The target was an ArsR/SmtB family transcription factor from Acidobacteriaceae.

Target sequence: MPGCEGRDALMNSMDELRAVQIARAFCDHTRFLIYKHIAELNEMRCQDICLGTSVCASTVSHHLKVLSESGLIESRREGQGVYYRTVPNSLRAYWRYLRMLESEGRPLRKISTATRRVPPAVQH

Starting nanobody sequence: EVQLVESGGGLVQPGGSLRLSCVGSGRSFKHLVLGWYRQAPGQEPEFLARIGIIGGIDYADSVKGRFTISRDLAKSTVYLQMDYLKPEDTAVYYCNAYDVRTRRDAWGQGTQVTVSS

All structures, and all judgments of whether binding rose, fell or held, were computed rather than measured.

The first mutant carried R103I in the binder's CDR3 (numbering is sequential along each chain). Arg103 had hydrogen-bonded to target Tyr83 and rested against target Arg45, despite their like charges. The mutant ranked far lower than the starting design, which remained the baseline. It could not be placed reliably on the target, suggesting that the long polar side chain contributed more than the charge repulsion cost.

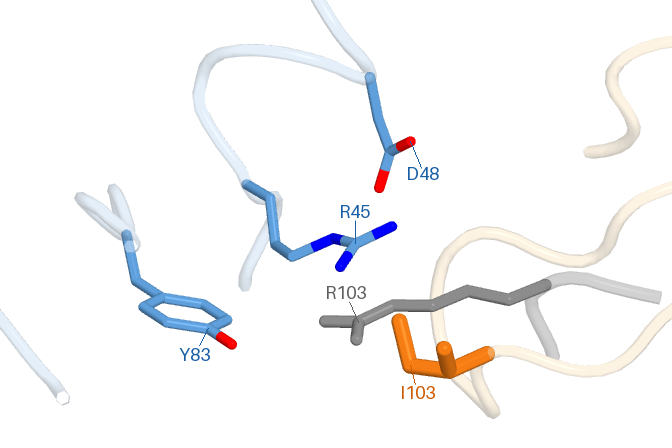
R103I near target Arg45, Asp48 and Tyr83, with the old side chain in gray, the new one in orange and target residues in blue. The close-ups each come from a single predicted structure, whose polar contacts are dashed; the text goes by what most predictions agree on, which may be fewer bonds.

G52W+R101D altered two loops. Binder Gly52, in CDR2, had grazed target Leu51 and Gly52, while Arg101, in CDR3, had lain against target Leu41. Predicted binding was greatly reduced, and no dependable model of the complex emerged. Tryptophan may have fitted poorly, or aspartate may have been ill suited to a leucine neighbor, but the effects could not be separated.

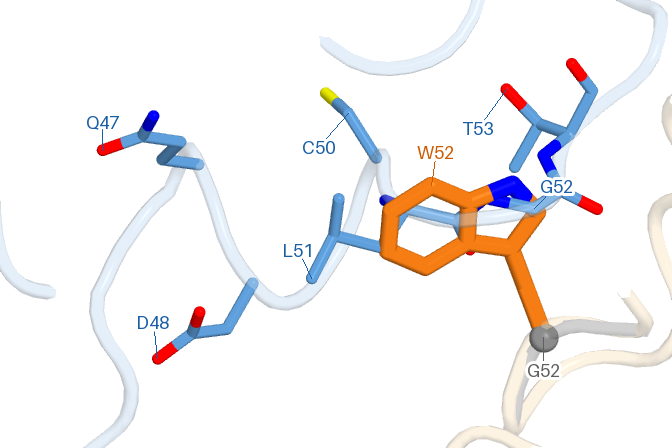
G52W laid onto the baseline's pose, near target Asp48, Leu51, Gly52 and Thr53.

D58Y replaced a CDR2 aspartate that had touched target Gly52. This mutant ranked lower than the baseline. Its position on the target was uncertain, but a bulky ring may have suited this target loop less well than a short polar group.

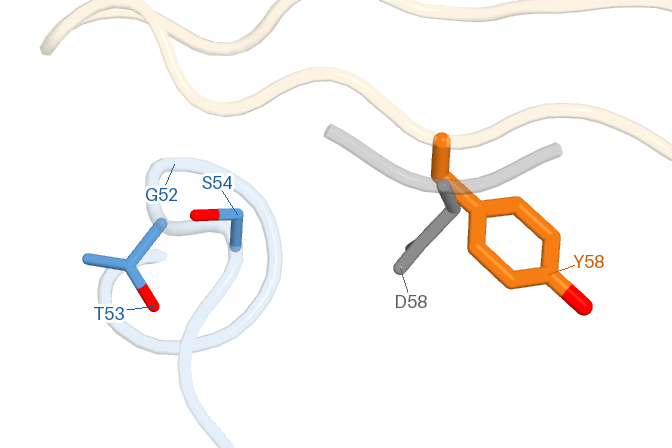
D58Y beside target Gly52, Thr53 and Ser54.

G56K added a long side chain to CDR2, where glycine had only brushed target Gly52 and Thr53. Predicted binding was improved, and the mutant became the baseline. Lys56 lay against target Ser54 and hydrogen-bonded to its backbone, so its greater reach probably helped. Binder Val33 and Ile53 also gained contact with target Gly52, the latter forming a hydrogen bond between backbones. In exchange, binder Ile53 left target Met44, binder Ile54 left target Ile34, and binder Tyr98 lost its hydrogen bond to target Asp48.

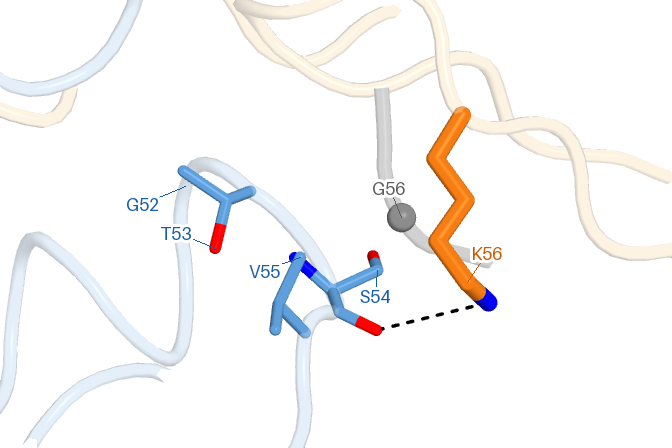
G56K beside target Gly52, Thr53, Ser54 and Val55.

Y98R+R101L changed CDR3, where Tyr98 by then only skimmed target Asp48 and Leu51, and Arg101 still met target Leu41. The pair was favored by the calculation and joined G56K in the baseline. Arg98 settled against target Leu51, and Leu101 against target Leu41 and Asp48. Binder Val100 shifted from target Met44 to target Gly52, and binder Arg103 gained contact with target Leu51. Leucine plausibly made a better partner for the nonpolar target Leu41, although neither mutation could be credited alone.

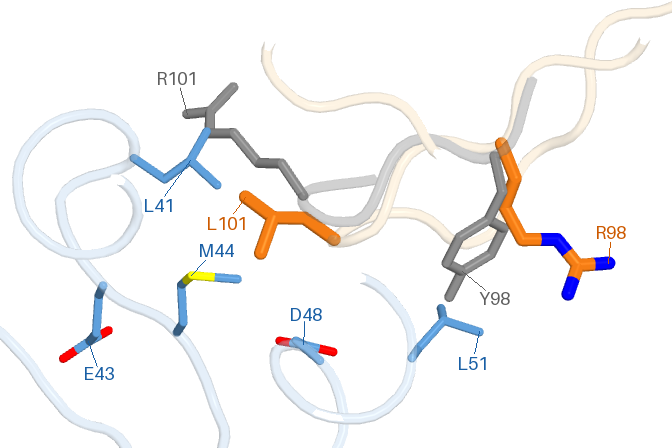
Y98R+R101L with target Leu41, Met44, Asp48 and Leu51.

H31E+I53V involved binder residues that both touched target His37. His31, in CDR1, had hydrogen-bonded to it and also contacted target Glu40 and Leu41. Ile53, in CDR2, had lain along target Gly52 and Thr53, with its backbone hydrogen-bonded to target His37 and Gly52. The combination was predicted to be severely damaging and gave no trustworthy binding geometry. Glutamate may have been repelled by target Glu40, but the shorter side chain at binder position 53 could also have been responsible.

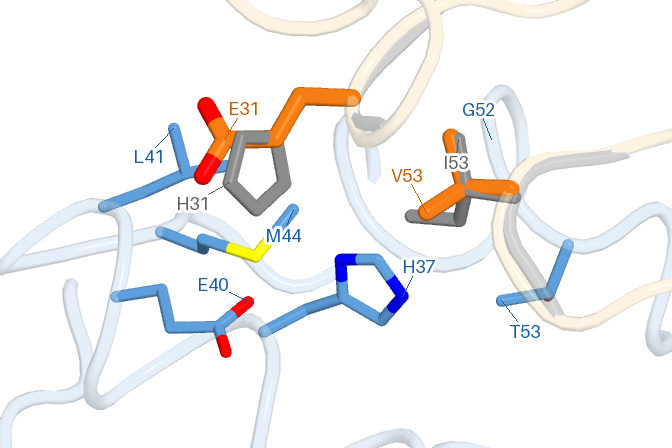
H31E+I53V laid onto the baseline's pose, near target His37, Glu40, Leu41, Gly52 and Thr53.

V100T exchanged a methyl group for a hydroxyl in a CDR3 residue that had rested on target Gly52. The mutant ranked far lower, and its contacts could not be assigned with confidence. Because valine and threonine have nearly the same shape, polarity was the likely cause: a hydroxyl is costly to bury without a hydrogen-bonding partner.

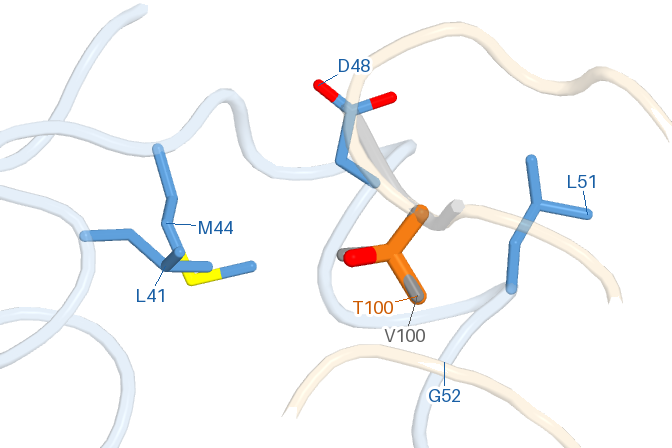
V100T near target Met44, Asp48, Leu51 and Gly52.

L101F put an aromatic ring where the binder's leucine had met target Leu41 and Asp48. The calculation strongly disfavored it and found no convincing placement. Hydrophobicity alone was apparently insufficient here, and the flat, larger ring may not have fitted where the branched leucine did.

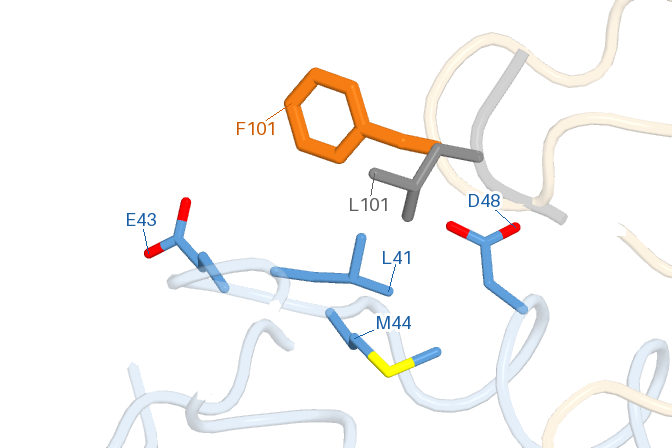
L101F near target Leu41, Glu43, Met44 and Asp48.

G52Y enlarged binder Gly52, which had made only glancing contact with target Gly52. Predicted binding was essentially unchanged, and the baseline kept its glycine. The tyrosine spread across target Gly52, Thr53 and Ser54, but binder Lys56 no longer rested on that serine. The gain and the loss may have roughly cancelled.

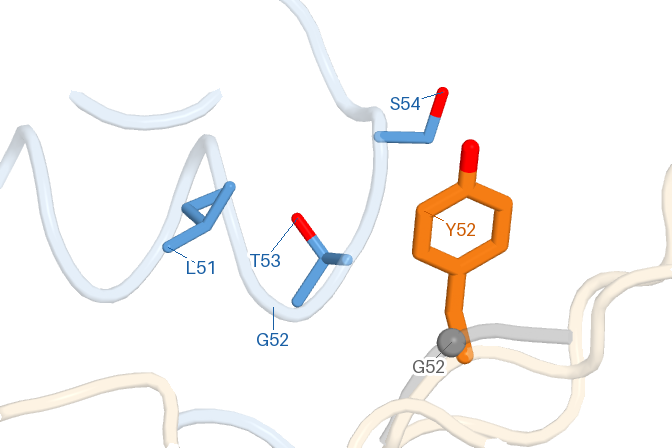
G52Y beside target Leu51, Gly52, Thr53 and Ser54.

K30Y replaced the CDR1 lysine that had formed a salt bridge with target Glu40. Predicted binding was sharply reduced. Tyr30 lay along target Leu33, Lys36 and His37, but the salt bridge was gone, and binder Val100 lost contact with target Gly52. Added contact with the helix seemed a poor substitute for the charge pair.

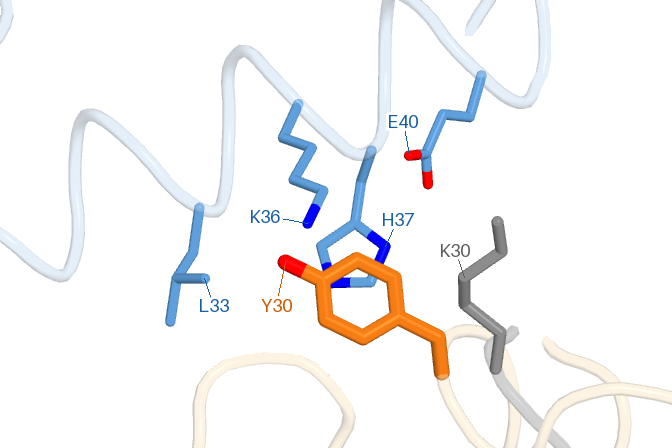
K30Y with target Leu33, Lys36, His37 and Glu40.

I53V was then made alone, removing one carbon from the binder residue that had contacted target His37, Gly52 and Thr53. It ranked far below the baseline, with no reliable bound structure. Valine has the same backbone groups, so the longer isoleucine may have been needed to fill the space and hold those groups in position for hydrogen bonding. Since this mutation sufficed for a large loss, the earlier double mutant established little about H31E.

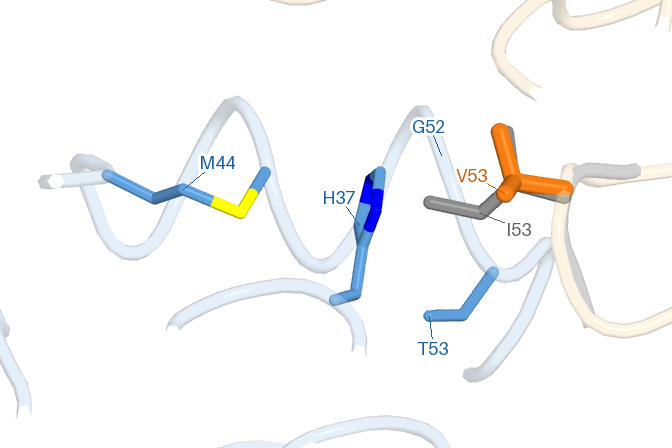
I53V near target His37, Met44, Gly52 and Thr53.

D58M substituted a flexible nonpolar chain for binder Asp58, which in this baseline hydrogen-bonded to target Ser54. The mutation was predicted to be damaging. Methionine scarcely reached the serine, and binder Arg98 lost its contact with target Leu51. Together with D58Y, this suggested a preference for a compact hydrogen-bond acceptor.

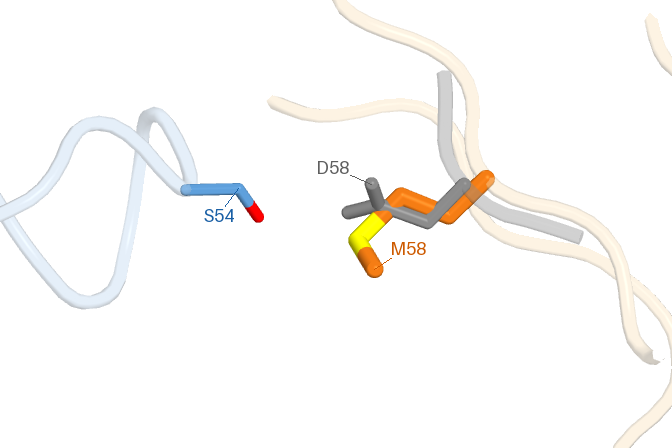
D58M beside target Ser54.

G52R introduced a positive charge at binder Gly52, still only lightly in touch with target Gly52. The mutant was heavily disfavored by the calculation, and its binding geometry was unresolved. Bulk alone was an unlikely explanation, because tyrosine had been tolerated. Arginine's charge or shape may instead have clashed with this uncharged stretch of the target.

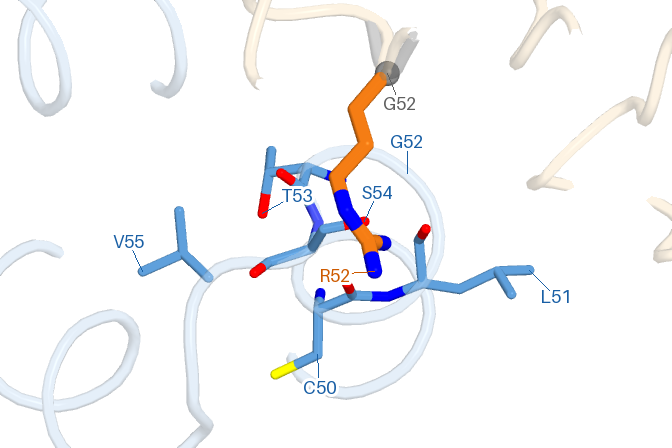
G52R laid onto the baseline's pose, beside target residues Cys50 through Val55.

I54L moved the branch point of a CDR2 side chain that had contacted target Thr30, Leu33 and Thr53. It was predicted to be advantageous and was carried into the baseline. Leu54 met target Ile34 and Ile49 instead, helix residues that probably offered a better hydrophobic match. Binder Arg50 gained contact with target Gly52 and a hydrogen bond to its backbone, while binder Ile53 lost both its contact and its hydrogen bond there. Binder Val33 moved from target Gly52 to target Leu51.

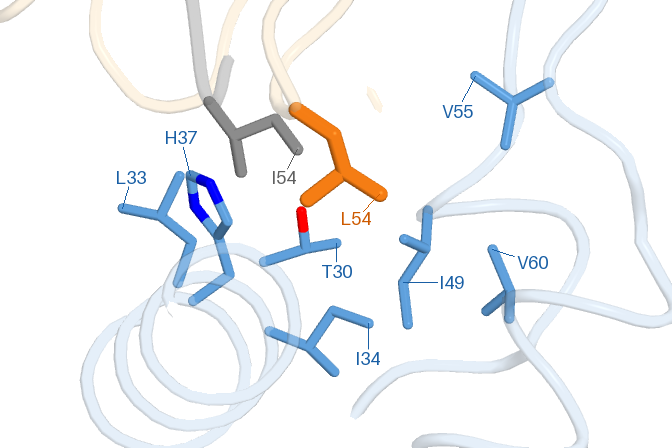
I54L among target Thr30, Leu33, Ile34 and Ile49.

V33A shortened the CDR1 valine that now leaned on target Leu51. The mutant ranked far lower and could not be positioned with any certainty. Alanine was probably too small to cover the leucine's nonpolar surface.

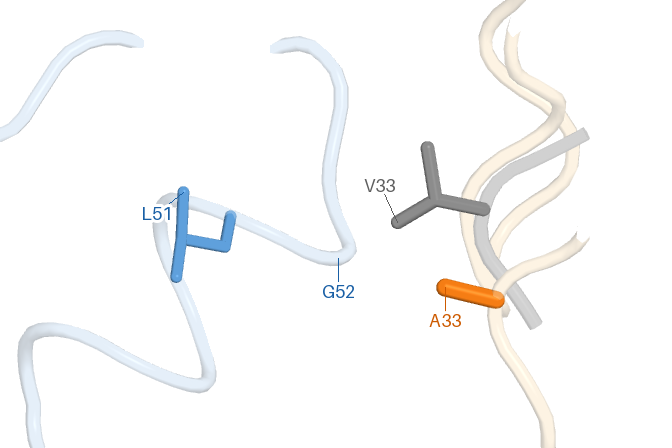
V33A beside target Leu51 and Gly52.

V100P placed proline in CDR3, where valine in this baseline also touched target Leu51. Predicted binding was greatly reduced, and no credible complex was obtained. Proline is largely nonpolar, but it restricts the backbone and lacks an amide hydrogen, so it may have distorted the loop. Taken with V100T, the result implied that both valine's nonpolar character and its backbone geometry mattered.

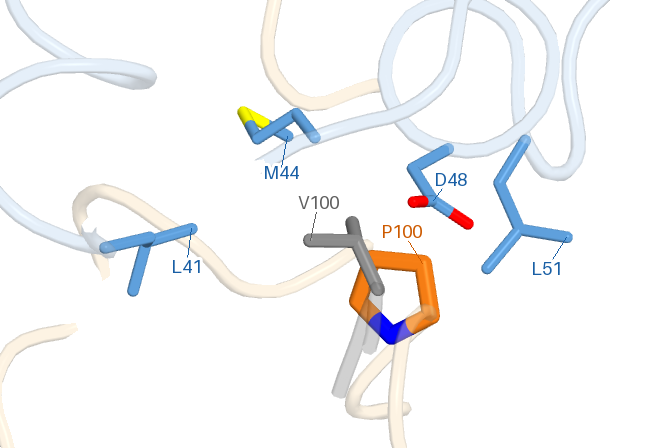
V100P laid onto the baseline's pose, near target Leu41, Met44, Asp48 and Leu51.

R98L replaced the binder arginine that had lain against target Leu51. The mutation was predicted to be highly damaging. Leu98 touched the same target residue, so the contacts did not explain the loss. Arginine's length or charge may have mattered indirectly.

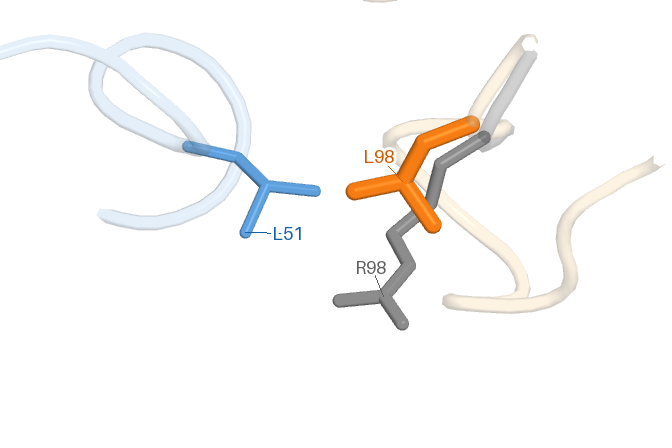
R98L beside target Leu51.

The best design was therefore I54L+G56K+Y98R+R101L. It ranked far higher than the starting nanobody, although its interface was predicted with only moderate confidence.

Final sequence: EVQLVESGGGLVQPGGSLRLSCVGSGRSFKHLVLGWYRQAPGQEPEFLARIGILGKIDYADSVKGRFTISRDLAKSTVYLQMDYLKPEDTAVYYCNARDVLTRRDAWGQGTQVTVSS

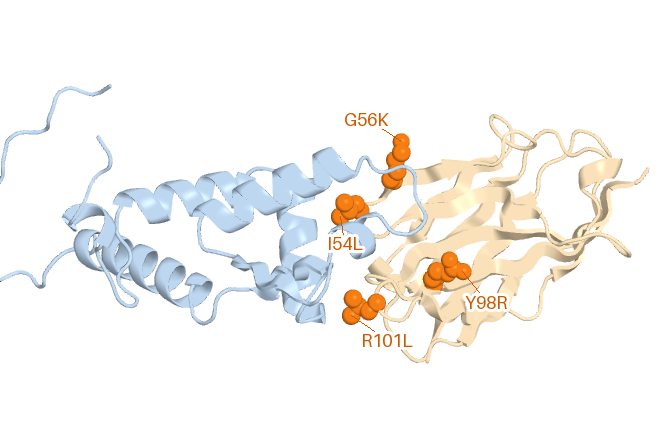
The final complex, with the target in pale blue, the binder in pale orange and the side chains that differ from the start as orange spheres.

Overall, the predictions favored a binder that engaged both the target helix around His37 and the target loop from Leu51 to Val55. On the helix, binder Lys30 supplied a positive charge for target Glu40, binder His31 hydrogen-bonded to target His37 and Glu40, and binder Ile53 rested on target His37 while bonding to it through the backbone. Leucine was preferred at binder position 54, against target Ile34 and Ile49, and fitted at binder position 101, against target Leu41 and Asp48.

Along the loop, the favored design surrounded target Leu51 with binder Val33, Val100, Arg98 and Arg103, the last also forming a salt bridge with target Asp48. The rest of the loop was matched by polar binder residues: Arg50 bonded to the backbone of target Gly52, the long Lys56 reached target Thr53 and Val55, and the short Asp58 hydrogen-bonded to target Ser54.

The predictions argued against replacing the binder's charged residues at 30, 58, 98 and 103 with nonpolar or aromatic ones, and against shortening its side chains at 33 and 53. They also disfavored threonine or proline at binder position 100, phenylalanine at 101 and arginine at 52. Closely fitted aliphatic side chains, with the surrounding charges and hydrogen bonds preserved, were predicted to serve better than added bulk or hydrophobicity alone.